Biochemist: The surface this binder covers is mostly beta strand, rich in valine and leucine, with polar and charged residues around it. It belongs to a DUF371 domain-containing protein from Desulfurococcaceae, and our sequence may be just one domain.

The target reads: MEGCEVYVDVVKFKGHENIKATHKTTLEITKEDYLTPRGDCIIGVSASKGLSDLRPEVKQALKSSKSRVFLLIVDAEGNYDVVSGVGDPRLELSDPTRIIVRKSNYISPNTLFINADKAAKDLNVNIIRNLRSGNQAIALIVVLTCKN

The starting design, a 68-residue minibinder, reads: MKALTKEEAKEYIRKIAKKFGLTDRQLEILLTNIDLAYDLAAPPDISNKEFKRRFAEAQEKLRKENKQ

Here is the predicted structure of the unmutated complex.
């Protein structure tokens, strides 16, 4: 069978004036409404979902190393970026608060996907500037499972 | 909700766009990136490294086309 099955979820979030987005290996969106001094991977706060809140079929699709995963970020002005990586059967997807994307293959309960092509420091600078103004944004999580 | 075809996913995204008040430009961005991701992922047996390379090339082409 040719083609791919698609799984989609959405997370609404806000920027914050203290966003640095300088972390080299991760990016994070969090349900918390504050940004701690250590939050150089945080690109969004006040998220509508943490990892545990994702749709069950999306979480199931993420638990395969064959799944290709995309995080599409669109800000209020229409600037965008796309982060791509892979799923993994070890993903727990259980953190109630945080969603973290990783360039490495490290996994914790807050990891959405791994082997990503971008981390916080790699994101479109226009998005980061707009997020520092506190504006809203949307993240679309897309999981593709394709049969060989 | 079950797995979606590409077209079903795009329709779901249109509903999201309406619900969140996305502009036509924001919706176009989402739909175009779904098409791009799907088309590059559909061929079998592409390594993750090769997929990333192809995806980066396609994103650059898309950026140039959007300036025309």
């Amino acid at each position: 069978m040719e083609g791919c099955e698609v799984y989609v979820d959405v997370v609404k979030f806000k920027g914050h004036e203290n966003i640095k987005a300088t972390h080299k290996t991760t990016l994070e969106i969090t349900k918390e409404d504050y940004l701690t001094p250590r939050g150089d991977c945080i690109i969004g706060v006040s998220a509508s979902k943490g990892l545990s809140d994702l749709r069950p079929e999306v979480k199931q699709a993420l638990k395969s190393s064959k799944s290709r995963v995309f995080l599409l970020i669109v800000d209020a002005e229409g600037n965008y970026d796309v982060v791509s990586g892979v799923g993994d059967p070890r993903l727990e997807l259980s953190d109630p608060t945080r969603i973290i994307v990783r360039k490495s293959n490290y996994i914790s309960p807050n990891t959405l996907f791994i082997n990503a092509d971008k981390a916080a420091k790699d994101l479109n600078v226009n998005i980061i500037r707009n997020l520092r103004s506190g504006n809203q944004a949307i993240a679309l999580i897309v999981v593709l499972t394709c049969k060989n | 909700m079950k797995a979606l075809t590409k077209e079903e996913a795009k329709e779901y995204i249109r509903k999201i766009a309406k619900k969140f008040g996305l502009t036509d430009r924001q919706l176009e961005i989402l739909l175009t990136n779904i098409d791009l991701a799907y088309d590059l992922a559909a061929p079998p047996d592409i390594s993750n490294k090769e997929f990333k390379r192809r995806f980066a090339e396609a994103q650059e082409k898309l950026r140039k086309e959007n300036k025309q």

Structural biologist: Every structure and binding outcome here is predicted, not measured. The binder lays three helices and their adjoining loops over that surface. Each candidate is compared with the baseline, the best design so far.

Biochemist: Binder Q59, in helix 3, only grazes target Y80 and V82. Briefly: Q59Y and binding?

Structural biologist: Impairs it badly, by prediction. The tyrosine lies against target Y80 and hydrogen-bonds to the G78 backbone, but the binder shifts, and its L4 and A9 lose target V6. Accommodating the ring seems to cost the grip elsewhere.

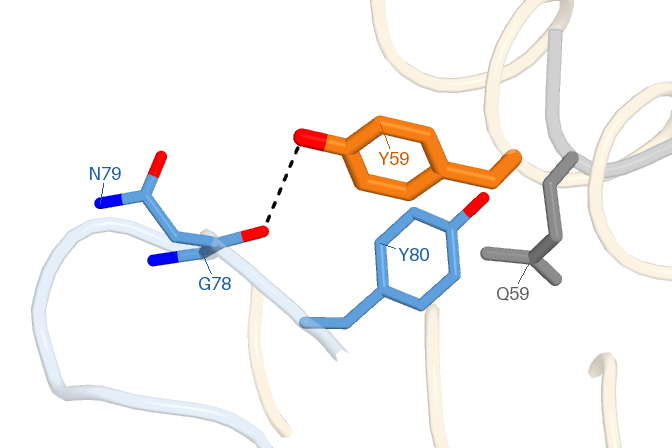
Q59Y near target G78, N79 and Y80, with the old binder laid onto the new pose, the old side chain gray, the new one orange and target residues blue. Dashes in these pictures mark polar contacts in a single prediction; the text counts only contacts that most of the models share.

Biochemist: In helix 1, binder Y12 rests on target V8 and hydrogen-bonds to target R55. Good or bad for binding: Y12I?

Structural biologist: Very bad, the prediction says, with no reliable placement of the binder. Isoleucine probably lacks the reach and polar tip that this edge of the site favors.

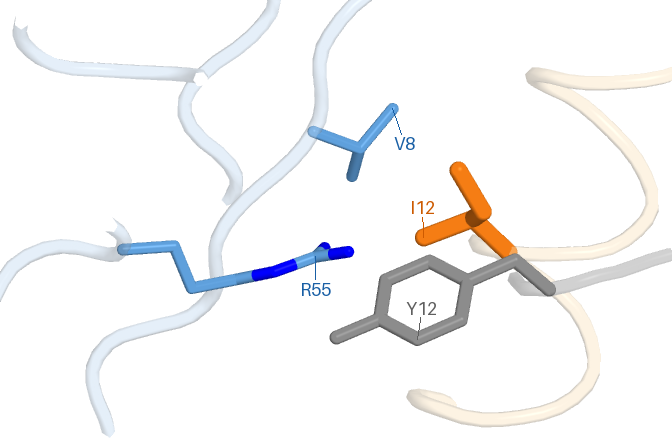
Y12I laid onto the earlier design's pose, beside target V8 and R55.

Biochemist: Binder Q26, in helix 2, touches target V74 and hydrogen-bonds to the D75 backbone. Binder F55, in helix 3, covers target F70, V82 and S84. Quick sanity check on Q26G/F55W: gain, loss, or wash?

Structural biologist: A large predicted loss, and no trustworthy pose. Glycine removes a hydrogen-bonding side chain and can loosen a helix, while tryptophan may crowd its patch. Either could be responsible.

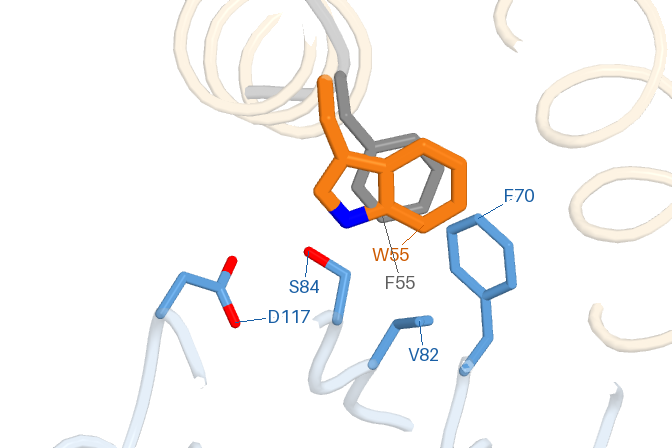
F55W with target F70, V82, S84 and D117.

Biochemist: Binder A3, in the opening loop, sits against target E5 and Y7, and Q26 still meets target V74 and D75. Is the A3V/Q26W variant a weaker or stronger partner?

Structural biologist: Much weaker, it appears, as the model finds no convincing arrangement. Both swaps add bulk where room may be limited, but their effects can't be separated.

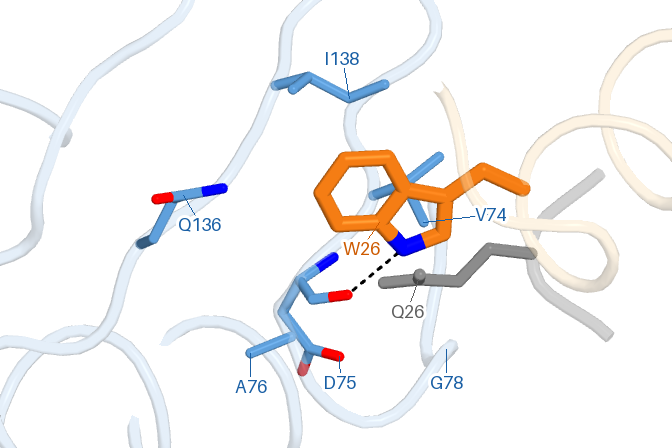
Q26W among target V74, D75, A76, G78, Q136 and I138.

Biochemist: Binder I46, in the loop before helix 3, hydrogen-bonds through its backbone to target R68. Briefly: I46W and binding?

Structural biologist: Sharply impairs it in the model, leaving the pose uncertain. A backbone bond needs no particular side chain, so perhaps the large ring disturbs the loop that presents it.

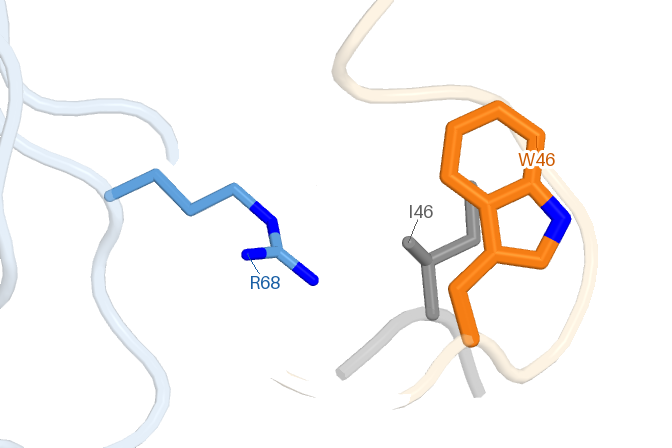
I46W laid onto the earlier design's pose, next to target R68.

Biochemist: Its neighbor, binder S47, just brushes target R68. Good or bad for binding: S47V?

Structural biologist: Predicted to be very bad, again without a dependable pose. So light a contact doesn't explain that. Serine often caps the start of a helix, and valine couldn't do that for helix 3.

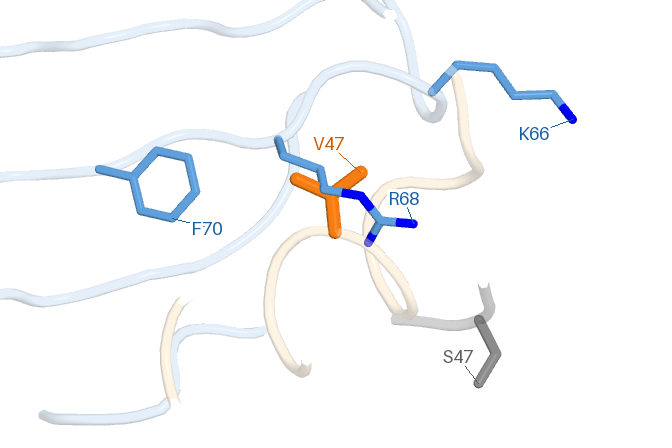
S47V laid onto the earlier design's pose, near target K66, R68 and F70.

Biochemist: Back to binder A3, against target E5 and Y7. Quick sanity check on A3G: gain, loss, or wash?

Structural biologist: A computed gain, so A3G enters the baseline. The glycine backbone hydrogen-bonds to target Y7, and contacts rearrange along helices 1 and 2. Shedding the methyl group plausibly lets the loop settle closer to the target strand.

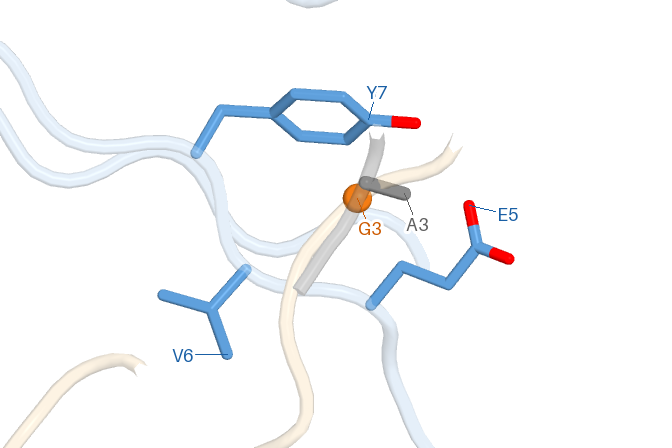
A3G alongside target E5, V6 and Y7.

Biochemist: In this baseline, binder Y12 touches only target V8. Is the Y12R variant a weaker or stronger partner?

Structural biologist: Stronger, it appears from the prediction, and we keep it. Arginine preserves the V8 contact, though it nears the like charge of target R55. Binder I13 and F20 regain target L140 and V10, respectively. A long, polar-tipped side chain may suit this edge, but its own contacts don't explain the gain.

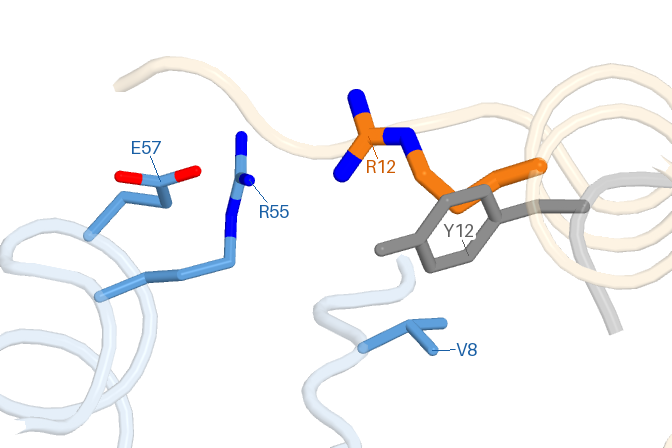
Y12R with target V8, R55 and E57.

Biochemist: Binder L30, in helix 2, nestles against target L72, V74 and L140. Binder K49, in helix 3, has no lasting target contact. Briefly: L30M/K49E and binding?

Structural biologist: Improves it, by prediction, and both join the baseline. Methionine reaches target L72, I138 and L140, while the glutamate stays off the interface. Binder R12 trades target V8 for a salt bridge with E57, and binder A41 gains a backbone hydrogen bond to target R68. Flexible methionine may fit the hydrophobic patch better, but neither swap can claim the credit alone.

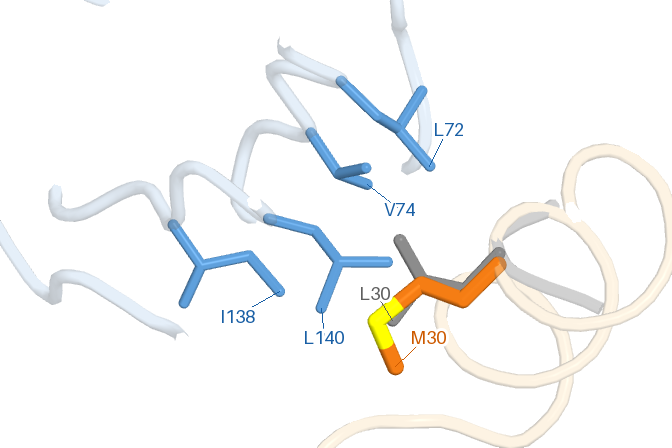
L30M among target L72, V74, I138 and L140.

Biochemist: In helix 2, binder R25 skims target G78 and Y80, and N33 leans on target L72. Good or bad for binding: R25K/N33V?

Structural biologist: Bad, as modelled. Valine keeps L72 and lysine skims only G78, while binder Y38 and A41 lose their hydrogen bonds to target C4 and R68. Beta-branched valine may sit poorly in the helix, though the lysine could contribute.

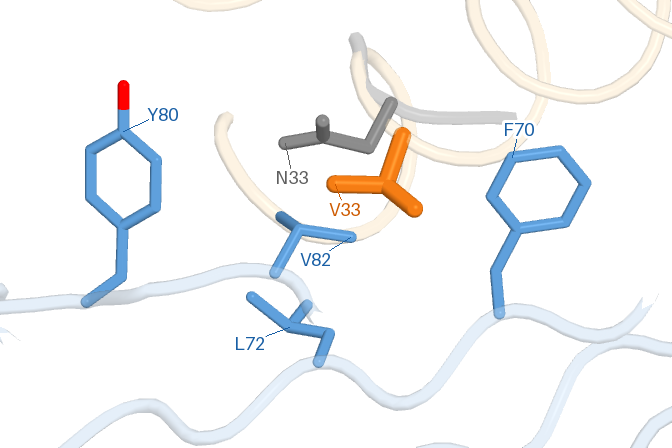
N33V with target F70, L72, Y80 and V82.

Biochemist: Binder Q59 now rests on target V82. Quick sanity check on Q59V: gain, loss, or wash?

Structural biologist: A heavy predicted loss. Valine meets target Y80 instead, the binder shifts, and helix 1 loses contacts with target V6, V10 and L140. Tyrosine also moved the pose, so flexible, polar glutamine may fit here without pulling the binder out of register.

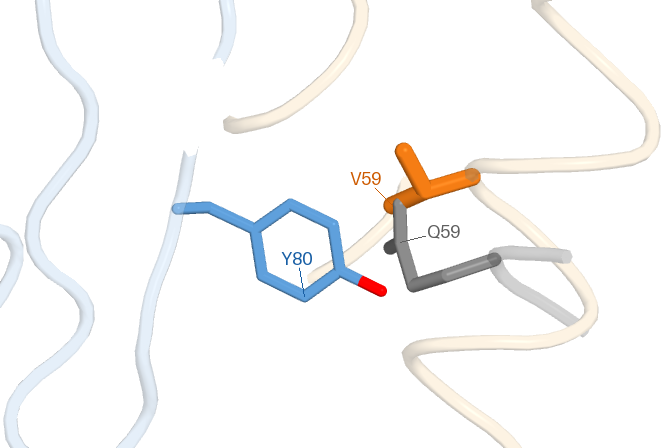
Q59V beside target Y80, with the old binder laid onto the new pose.

Biochemist: Binder L40, in helix 2, has no regular contact with the target. Is the L40Y variant a weaker or stronger partner?

Structural biologist: Weaker, the model suggests. Tyrosine finds no partner either, and binder K52 slips off target G85. The contacts explain little, so the effect may run through the binder's own packing.

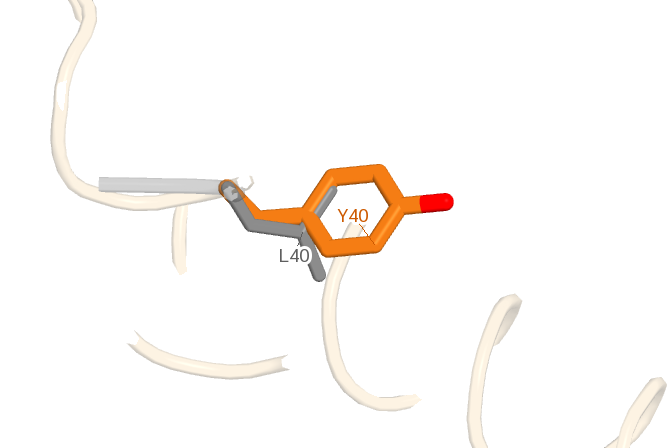
L40Y, with no target residue close enough to draw.

Biochemist: Binder N33 leans on target L72, while binder K61, in helix 3, makes no consistent contact. Briefly: N33V/K61R and binding?

Structural biologist: Impairs it, computationally. Valine holds L72 and arginine stays clear, but binder A41 loses its bond to target R68, and binder N48 lets go of target S65 and V86. Two setbacks sharing N33V cast suspicion on the valine without isolating it.

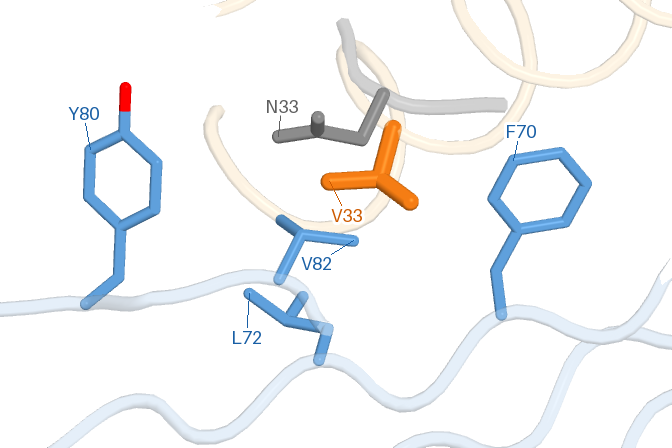
N33V amid target F70, L72, Y80 and V82.

Biochemist: Binder L40 is off the interface, and F55 covers target F70 and V82. Good or bad for binding: L40Y/F55L?

Structural biologist: Very bad, by prediction. Tyrosine just grazes target R68, while leucine leaves F70 and only skims V82 and S84. L40Y was unfavorable alone, and losing the aromatic ring probably adds to the cost.

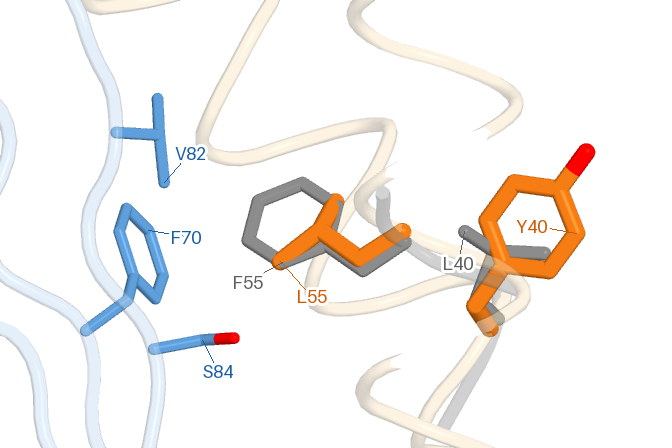
L40Y/F55L, with target F70, V82 and S84.

Biochemist: Binder T5, in the opening loop, lightly touches target V6, and N33 is on target L72. Quick sanity check on T5S/N33L: gain, loss, or wash?

Structural biologist: A large computed loss. Serine still brushes V6, and leucine spreads over target L72, Y80 and V82. However, binder I29 loses target V74 and G78, and the salt bridge from binder R12 disappears. Leucine suits helices, so if position 33 is responsible, the common problem may be replacing a polar amide with a hydrophobic group.

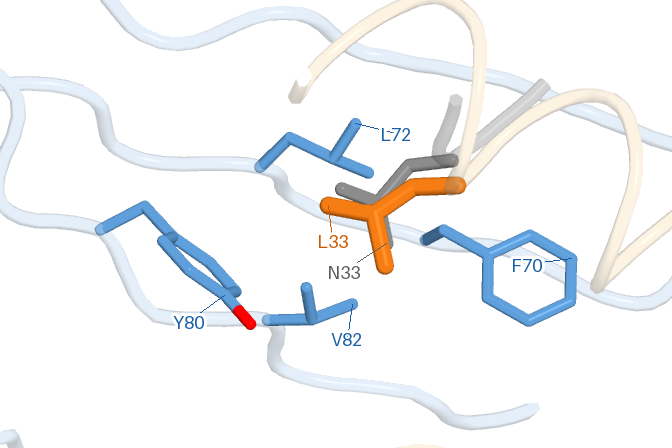
N33L with target F70, L72, Y80 and V82.

Biochemist: Binder G3 hydrogen-bonds to target Y7. Binder K52, in helix 3, lies along target S84 and G85 and bonds to the N115 backbone. Is the G3S/K52R variant a weaker or stronger partner?

Structural biologist: Far weaker, it appears in the model. Serine touches target E5 and Y7 without the backbone bond, much as alanine did, and arginine keeps only N115. Binder A9, I13 and M30 also lose hydrophobic contacts. That fits a preference for glycine at 3, though K52R may share the blame.

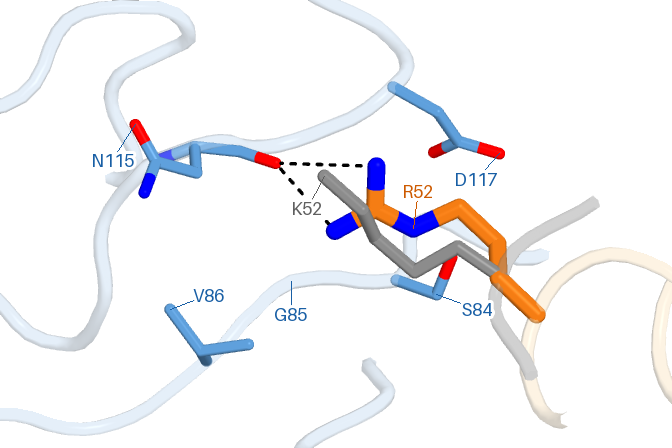
K52R near target S84, G85, V86, N115 and D117.

Biochemist: Binder F20, in helix 1, sits on target V10. Briefly: F20Y and binding?

Structural biologist: No real predicted effect, so the baseline keeps phenylalanine. Tyrosine holds V10 and also touches target K12. The ring presumably does the work, with room to spare for a hydroxyl.

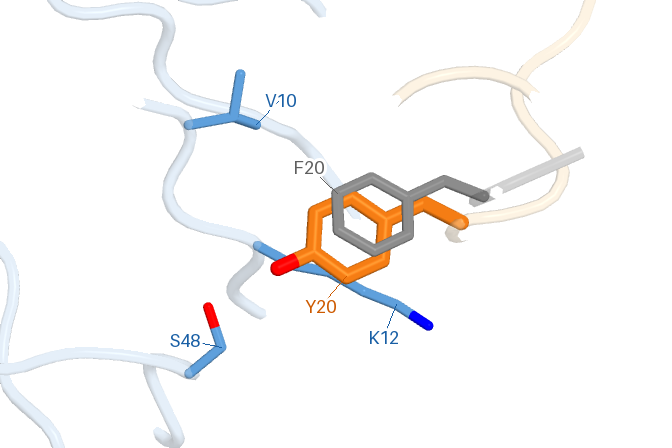
F20Y with target V10, K12 and S48.

Biochemist: Binder F55 covers target F70 and V82. Good or bad for binding: F55L alone?

Structural biologist: Bad, the prediction says, though less so than with L40Y. Leucine again leaves F70 and merely skims V82 and S84, and binder I34 moves from target V142 to L140. Phenylalanine seems the right size to span this patch.

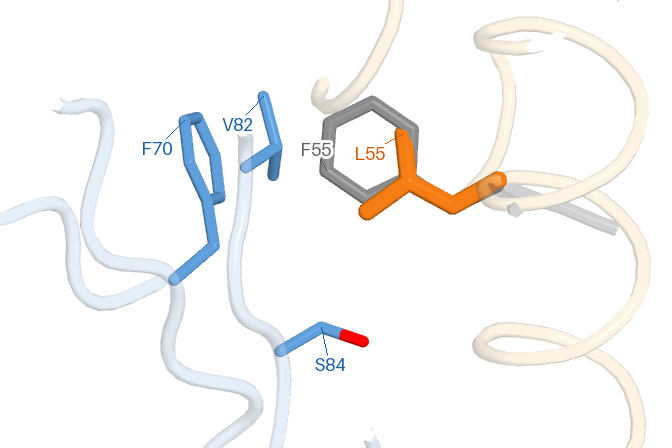
F55L beside target F70, V82 and S84.

Biochemist: Binder R12 pairs with target E57, close to target R55. Binder N48, in helix 3, touches target V86 and hydrogen-bonds to R68 and the S65 backbone. Quick sanity check on R12Y/N48V: gain, loss, or wash?

Structural biologist: A large predicted loss. Tyrosine lies on target V8 and R55 and bonds to D9, but the salt bridge is gone. Valine only grazes target R68 and cannot replace asparagine's hydrogen bonds. Tyrosine already trailed arginine at 12, so both swaps may contribute.

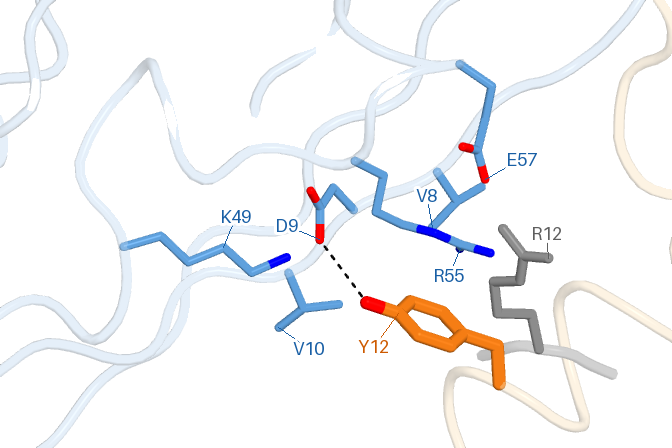
R12Y with target V8, D9, V10, K49, R55 and E57.

Biochemist: Which design comes out best overall?

Structural biologist: The one carrying A3G/Y12R/L30M/K49E. It is predicted to bind far better than the start, with a confidently modelled interface.

Its sequence is: MKGLTKEEAKERIRKIAKKFGLTDRQLEIMLTNIDLAYDLAAPPDISNEEFKRRFAEAQEKLRKENKQ

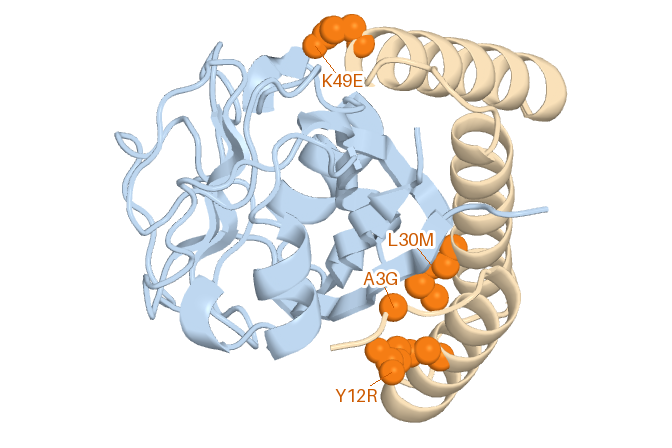
The whole final complex, with the target pale blue, the binder pale orange and side chains that differ from the start as orange spheres.

Biochemist: So what does this target want from a binder?

Structural biologist: The predictions favor hydrophobic side chains across the strands. Binder L4 and A9 cover target V6, I16 and an aromatic ring at 20 cover V10, and I13, L22, I29, M30 and I34 spread over target L72, V74, I138, L140 and V142. Phenylalanine at binder 55 spans target F70 and V82.

Around that core, they favor glycine at binder 3 for a backbone bond to target Y7, and arginine at 12 within reach of target E57. The best design also keeps binder Q26, Y38, N48 and K52 hydrogen-bonding to the target backbone, with the backbones of A41 and I46 holding target R68.

They disfavor isoleucine at binder 12, tyrosine at 40, tryptophan at 46, valine at 47, leucine at 55, and tyrosine or valine at 59. Hydrophobic swaps at 33 look doubtful too, though they appear only in pairs. A new local contact tends to be a poor trade when it unseats the rest of the binder.